# Editing a minibinder against a Bacillaceae group-specific protein

Target, a group-specific protein from Bacillaceae (possibly one domain of it): MKFYIASSLSNKEQVRYLASRLEEKGFLHTYDWTKNENVNTLEKLAAIGEAEKAAVMDANFFILVLPGGFGSHTELGMAIGSGKRIYIYSASNEPFNPEKTTTFYHIDGISKFVGDFDQFVGHIIKMELAYNA

Starting 93-residue minibinder: SLKEEIEEILERLYDEVDGDVESKMKKVMDGGGDEDRQQYEITLVVLGNQYLFTVTRRRLEEFRRHSEVIAEDYRERRRRDRRDGRRDRRDDR

The predicted pose of the binder on its target:
């Protein structure tokens, strides 16, 4: 089973931790954007965008670690449209407040978790190991 | 019915976590008589973690699996808490 993690650059240590825990269980990371460096030209941006698009499409499950920006939400849209299993994490329930939330968090097939990040990681691992069985 | 099957899953979860769960169920789409278009919002709180699900007939077995994992996580955390000593105190005054 292959995974893609969408988040903001400010969360890259959480993303690396989550990816490491999944890889230890035999899951395959489709693209690790936390290793991108010196992204300062339109040519580099286009190459990364194509790689991220392909990686989201290649994944079996998709994880959004909030807060996220425009790129991570664009990737969420790709995951929704391609029928991926989707997990959303937030440290607080603010993104799911009806006055501030987006409709796309609340459609069929999206699970949302608020709380301890390590517990979220363990939950995903158990869920996705059952698919491998 | 879908509602009854969701309620059965929630009842089993309640038993498996010794009643230490808060749950809320709300029908958010009636489906107009088509059960495959019915949609429920389920909110669960267990040991300080909140889980939000949108459940349809198509996703019912996935929701059941989530509930089973939540119960398994609950039991693992209670075992660790007992081994690490008492932490609580809290509570009831």
């Amino acid at each position: 089973m292959k995974f893609y993690i969408a988040s903001s650059l400010s969360n890259k240590e959480q993303v690396r931790y989550l990816a490491s825990r999944l890889e230890e269980k035999g899951f395959l990371h489709t693209y690790d954007w936390t290793k991108n460096e010196n992204v300062n030209t339109l040519e580099k941006l286009a190459a990364i965008g194509e790689a991220e698009k392909a990686a989201v499409m290649d994944a079996n499950f998709f994880i959004l670690v909030l807060p996220g920006g425009f790129g991570s939400h664009t990737e969420l849209g790709m995951a929704i449209g391609s029928g991926k299993r989707i997990y959303i994490y937030s440290a607080s329930n603010e993104p799911f407040n009806p006055e501030k939330t987006t409709t796309f968090y609340h459609i069929d097939g999206i699970s949302k978790f608020v709380g301890d990040f390590d517990q979220f990681v363990g939950h995903i691992i158990k869920m996705e190991l059952a698919y491998n069985a | 019915s879908l509602k009854e099957e969701i309620e059965e899953i929630l009842e089993r979860l309640y038993d498996e976590v010794d009643g230490d769960v808060e749950s809320k169920m709300k029908k958010v789409m009636d489906g107009g008589g088509d059960e495959d278009r019915q949609q429920y919002e389920i909110t669960l709180v267990v040991l300080g973690n909140q889980y939000l699900f949108t459940v349809t007939r198509r996703r019912l077995e996935e929701f059941r699996r989530h509930s089973e994992v939540i119960a398994e996580d609950y039991r693992e955390r209670r075992r660790r808490d007992r081994r690490d000593g008492r932490r609580d105190r809290r509570d009831d005054r």

In the starting model, the binder's third strand pairs with the target strand S111–V114 and reaches the target loop around D108. The binder's second helix lies against the target helix bearing H123, K126 and M127. No binder here has been made or tested; all structures and binding effects are predictions.

Each variant is compared with the parent sequence, the best design up to that point. Edits are always in the binder, and target residues are marked as such.

## Variant 1

What happens with T54F and I70Q? Strand residue T54 hydrogen-bonds to the backbone of target H106 and touches target I107 and D108; helix residue I70 rests on target H123.

Prediction: The variant is far inferior by the score and has no reliable pose. Phenylalanine may crowd the target loop, but the two edits cannot be separated.

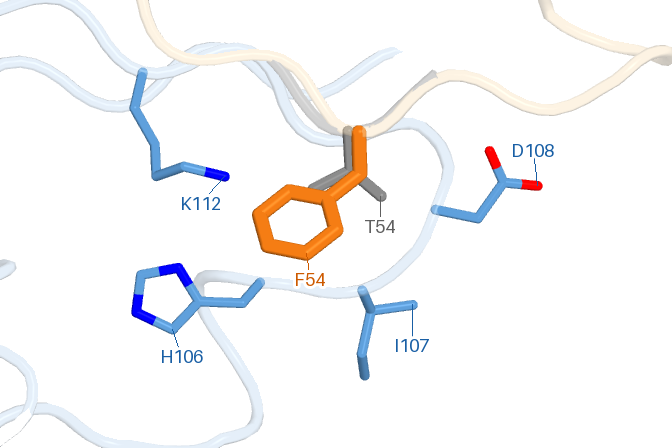
T54F (old side chain gray, new orange) is shown with target H106, I107, D108 and K112 (blue). Dashes in these pictures mark polar contacts in a single prediction; only those that persist from model to model count as bonds in the text.

## Variant 2

How do the helix edits R59K, R65N and E76L fare? R59 and E76 form salt bridges with target D108 and K126 respectively, while R65 lies against target M127 and A130.

Prediction: By the score, this variant is inferior. Both salt bridges disappear, and N65 reaches only target M127. Thinner coverage of the target helix may contribute.

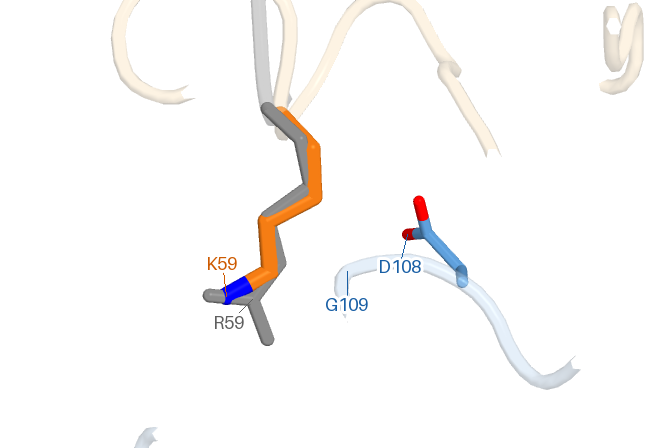
R59K is shown with target D108 and G109.

## Variant 3

What follows from G48Y, N49Y and V69T? Loop residue G48 grazes target V114, and strand residue N49 touches target F113 and bonds to the target D116 backbone. Helix residue V69 sits against target H123, K126 and M127.

Prediction: The score marks it far inferior, and its placement is uncertain. Two large rings may distort the strand's entrance, or threonine may be too polar for valine's spot.

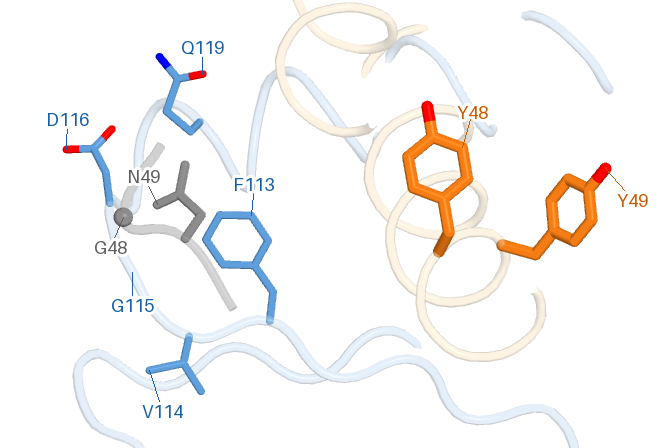
N49Y and G48Y, overlaid on the parent's pose, appear with target F113–D116 and Q119.

## Variant 4

What do T56S and E62N do? Loop residue T56 touches and hydrogen-bonds to target D108; helix residue E62 only brushes target G109, M127 and Y131.

Prediction: Superior by the score, this variant becomes the parent sequence. S56 bonds to target D108 through both backbone and side chain, and N62 bonds to target Y131. Binder T54 adds a backbone bond to target G109, and binder Q39 meets target D108. The added hydrogen bonds plausibly help, though neither edit is tested alone.

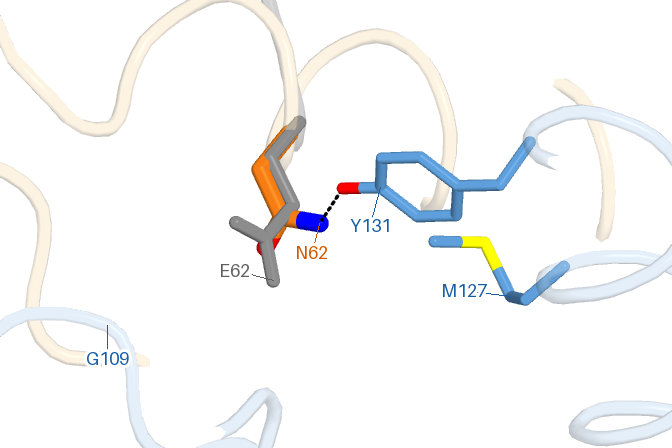
E62N is shown with target G109, M127 and Y131.

## Variant 5

What comes of T54N, S56Y and H66W? T54 and S56 hydrogen-bond to the target's H106–G109 stretch. Helix residue H66 touches target Y87 and M127 and bonds to target H123.

Prediction: The result is far inferior by the score. All three positions lose their hydrogen bonds, retaining only packing against target H106, D108 and M127 respectively. The bulky rings may disturb the close polar fit.

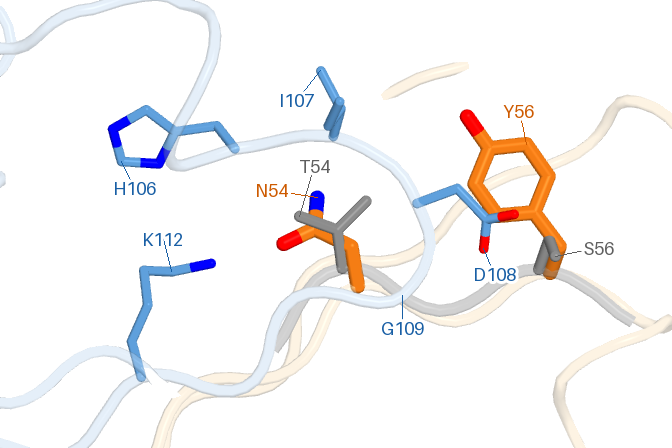
T54N and S56Y appear with target H106–G109 and K112.

## Variant 6

What if T54N comes with I70M and R77L? T54 holds the target's H106–G109 stretch, I70 rests on target H123, and helix residue R77 now bonds to target Q119.

Prediction: The score is about level, so the parent sequence stays. N54 keeps both bonds to the target backbone, while M70 and L77 scarcely reach their partners. Asparagine at 54 is therefore unlikely to explain variant 5 by itself.

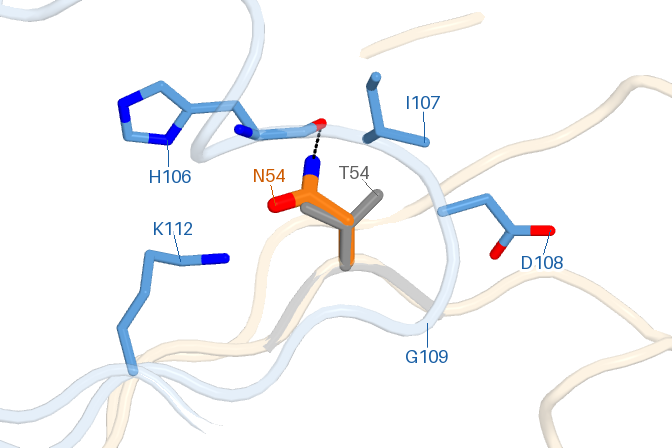
T54N is shown with target H106–G109 and K112.

## Variant 7

How do R59M and I70Y compare? In this parent, R59 lies against target D108 and G109, and I70 against target H123.

Prediction: They leave the design far inferior by the score. Both new residues keep those partners, but binder Q39, T54 and R77 lose contacts, while binder L52 gains target F96. Tyrosine's bulk may shift the helix, though the contacts do not explain so large a drop.

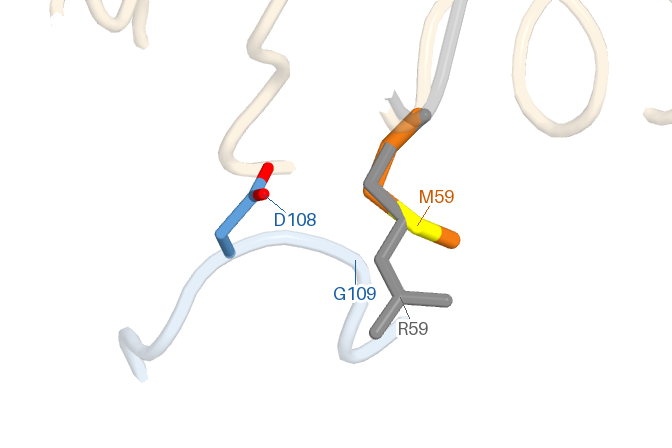
R59M appears with target D108 and G109.

## Variant 8

What is the effect of G48E, F53Y and H66L? G48 skims target V114, strand residue F53 rests on target S111, and H66 contacts target Y87, H123 and M127.

Prediction: Far inferior by the score, the variant finds no dependable pose. Leucine cannot supply histidine's hydrogen bond, and the loop may need glycine's flexibility; the added hydroxyl at 53 is another suspect.

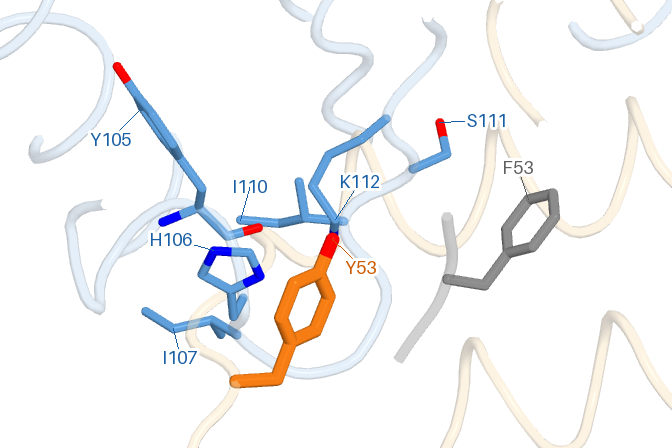
F53Y, overlaid on the parent's pose, appears with target Y105–I107 and I110–K112.

## Variant 9

What happens with E4R in the first helix and V45T in the second strand? Neither old residue steadily contacts the target.

Prediction: The score hardly moves, and the parent sequence is kept. Both positions remain off the interface, which probably explains the tolerance. Binder Q39 loses touch with target D108 at no evident cost.

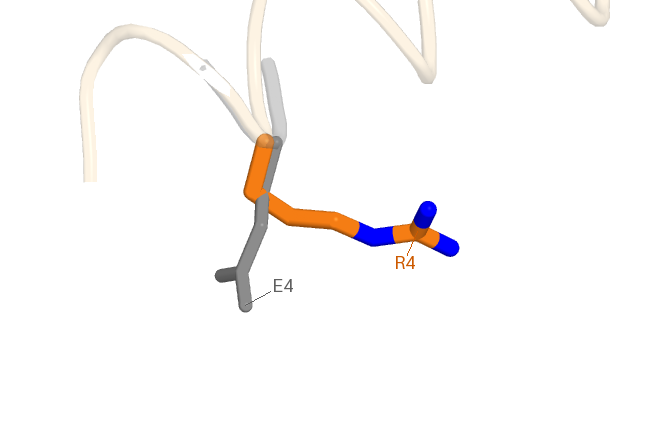
E4R is shown, with no target residue near enough to draw.

## Variant 10

How do the helix edits R59S, R65L and D73N fare? R59 touches target D108 and G109, R65 spans target M127, A130 and Y131, and D73 forms a salt bridge with target K126.

Prediction: The variant is superior by the score and becomes the parent sequence. S59 hydrogen-bonds to target D108, L65 covers the same three residues as arginine, and N73 touches and hydrogen-bonds to target K126. Leucine probably suits that largely nonpolar patch, but the gain belongs to the three edits together.

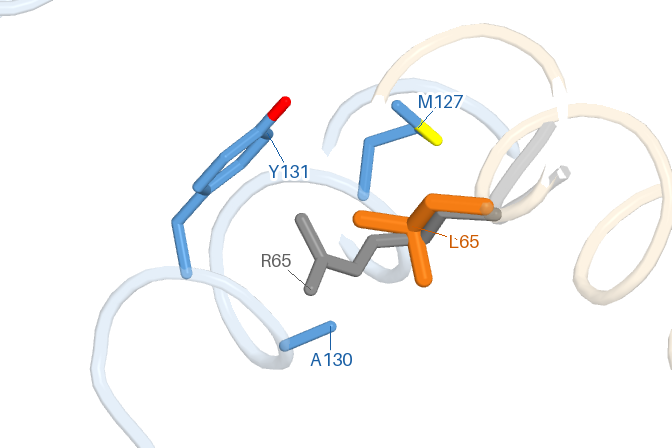
R65L is shown with target M127, A130 and Y131.

## Variant 11

What do H66Y and R77K bring? H66 bonds to target H123 and touches target Y87 and M127; R77 now barely reaches target Q119.

Prediction: By the score, the pair is far inferior. Y66 touches target S111, H123 and M127 but lacks the hydrogen bond, and binder I70 leaves target H123. K77 makes no lasting contact. Since R77 offered little, losing histidine is the likelier cause.

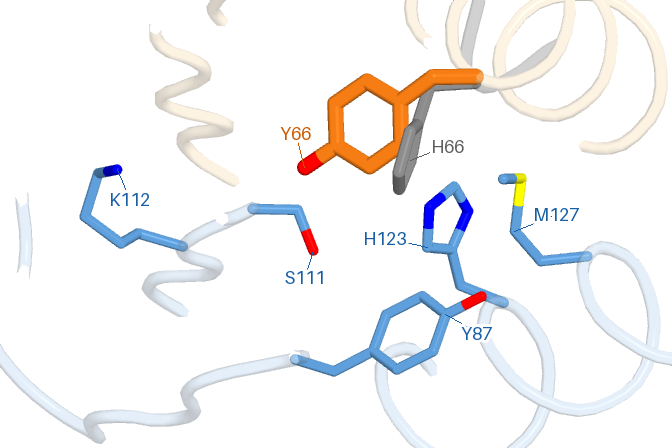
H66Y appears with target Y87, S111, K112, H123 and M127.

## Variant 12

What follows from N49D and E72A? N49 touches target F113 and bonds to target Q119 and the target D116 backbone; helix residue E72 leans on target K126.

Prediction: The variant scores about the same and is not carried forward. D49 keeps the backbone bond but merely touches target Q119, and A72 hardly reaches target K126. A new bond from binder Q50 to target N93 may offset these losses.

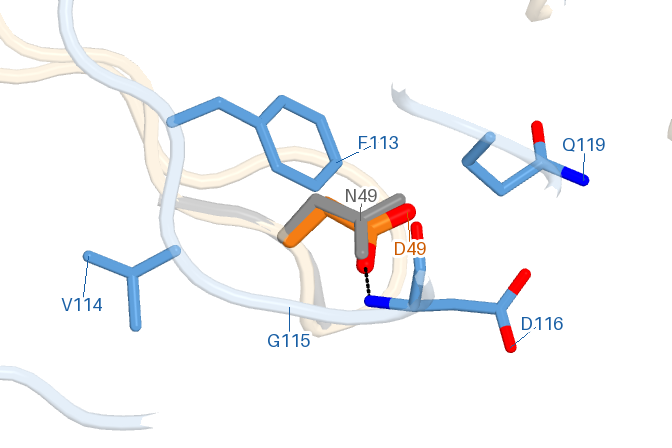
N49D is shown with target F113–D116 and Q119.

## Variant 13

How do the strand edits Y51F and L52F compare? Y51 lies against target F113 and H123, while L52 touches target K112 and pairs with its backbone.

Prediction: The score is essentially unchanged, as is the parent sequence. F51 keeps both partners, suggesting the hydroxyl is dispensable. F52 adds target F96 and V114, yet the extra packing brings no clear gain.

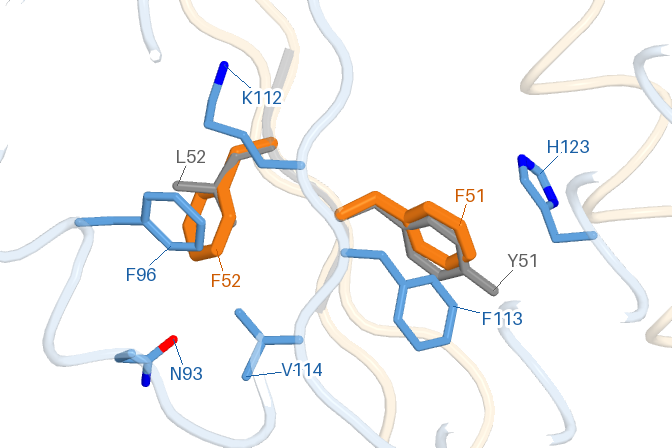
L52F and Y51F appear with target N93, F96, K112–V114 and H123.

## Variant 14

What if T54N is paired with V69I? T54 bonds to the backbone at target H106 and G109; V69 sits against target H123, K126 and M127.

Prediction: It is neither superior nor inferior by the score, so the parent sequence stands. N54 retains both bonds and adds one to target K112. I69 keeps valine's partners, although binder I70 loses target H123. Both edits apparently preserve the chemistry that matters.

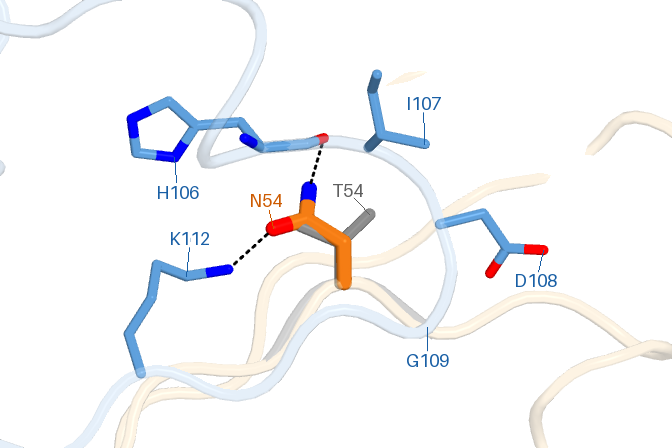
T54N is shown with target H106–G109 and K112.

## Variant 15

What comes of the strand edits Q39H, L52E and T54A? Q39 grazes target D108, L52 pairs with target K112, and T54 contacts target H106 through G109.

Prediction: The score rates this variant inferior. H39 packs against target D108, and E52 keeps its pairing without forming a salt bridge. A54 retains only the backbone bond to target G109. Losing threonine's side-chain contacts may outweigh new bonds from binder Q50 and N62.

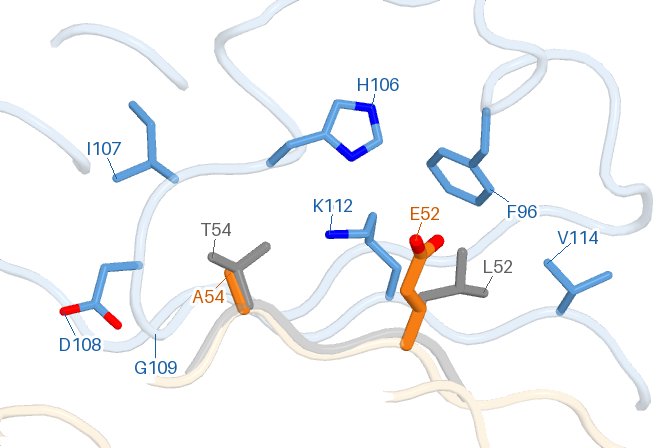
T54A and L52E appear with target F96, H106–G109, K112 and V114.

## Variant 16

What do E22K in the first strand and E61A in the second helix do? Neither glutamate has a steady partner on the target.

Prediction: The score stays about even, and the parent sequence remains. The replacements also make no steady contact, so these charges probably matter little to predicted binding.

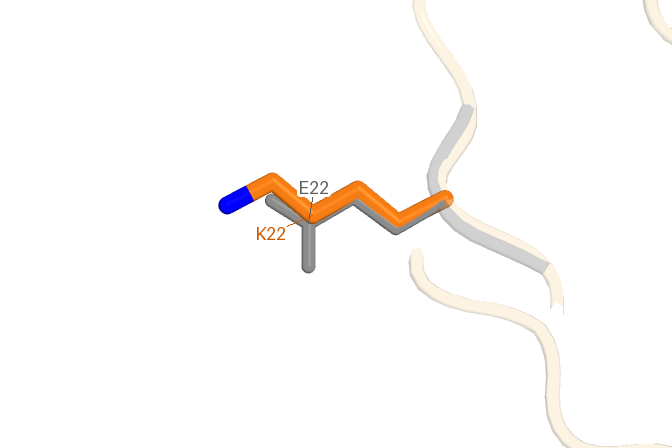
E22K is shown, with no target residue close enough to include.

## Variant 17

How do N49M, Q50H and S56R fare? N49 bonds to target D116 and Q119, strand residue Q50 pairs with the target V114 backbone, and S56 bonds twice to target D108.

Prediction: Roughly tied by the score, the variant is not adopted. M49 trades hydrogen bonds for packing on target V114–D116, Q119 and F120, and H50 keeps the strand pairing. R56 retains only its backbone bond to target D108, and binder T54 loses its bond to target H106. Broader packing may balance the lost bonds.

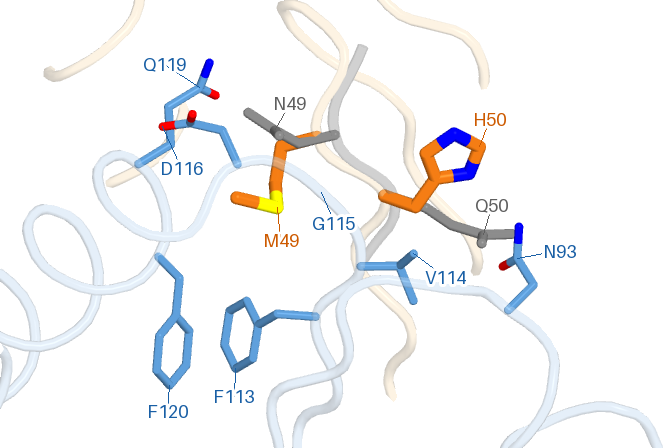
N49M and Q50H appear with target N93, F113–D116, Q119 and F120.

## What the predictions favor

The best design is variant 10, carrying T56S, R59S, E62N, R65L and D73N. It is far superior to the start by the score, with a confidently modelled interface.

Final sequence: SLKEEIEEILERLYDEVDGDVESKMKKVMDGGGDEDRQQYEITLVVLGNQYLFTVSRRSLENFRLHSEVIAENYRERRRRDRRDGRRDRRDDR

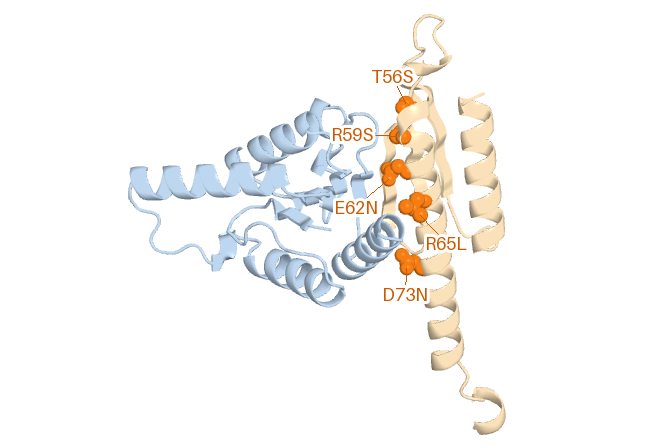
The final complex shows the target in pale blue, the binder in pale orange and the changed side chains as orange spheres.

Along the strand, the predictions favor backbone pairing from binder positions 50 and 52 to target V114 and K112, with an aromatic ring at 51 against target F113 and H123. Binder position 54 suits threonine or asparagine, which can bond to the target H106 backbone. The best design meets target D108 with serines at 56 and 59.

Along the binder helix, they favor histidine at 66 for target H123, and valine or isoleucine at 69 and leucine at 65 around target M127. Asparagines at 62 and 73 supply hydrogen bonds to target Y131 and K126, and E76 keeps a salt bridge to the latter.

The predictions argue against replacing binder G48 or H66, putting large rings at 54, 56 or 70, and trimming 54 to alanine. Because edits always come in groups, these warnings are inferences rather than isolated effects.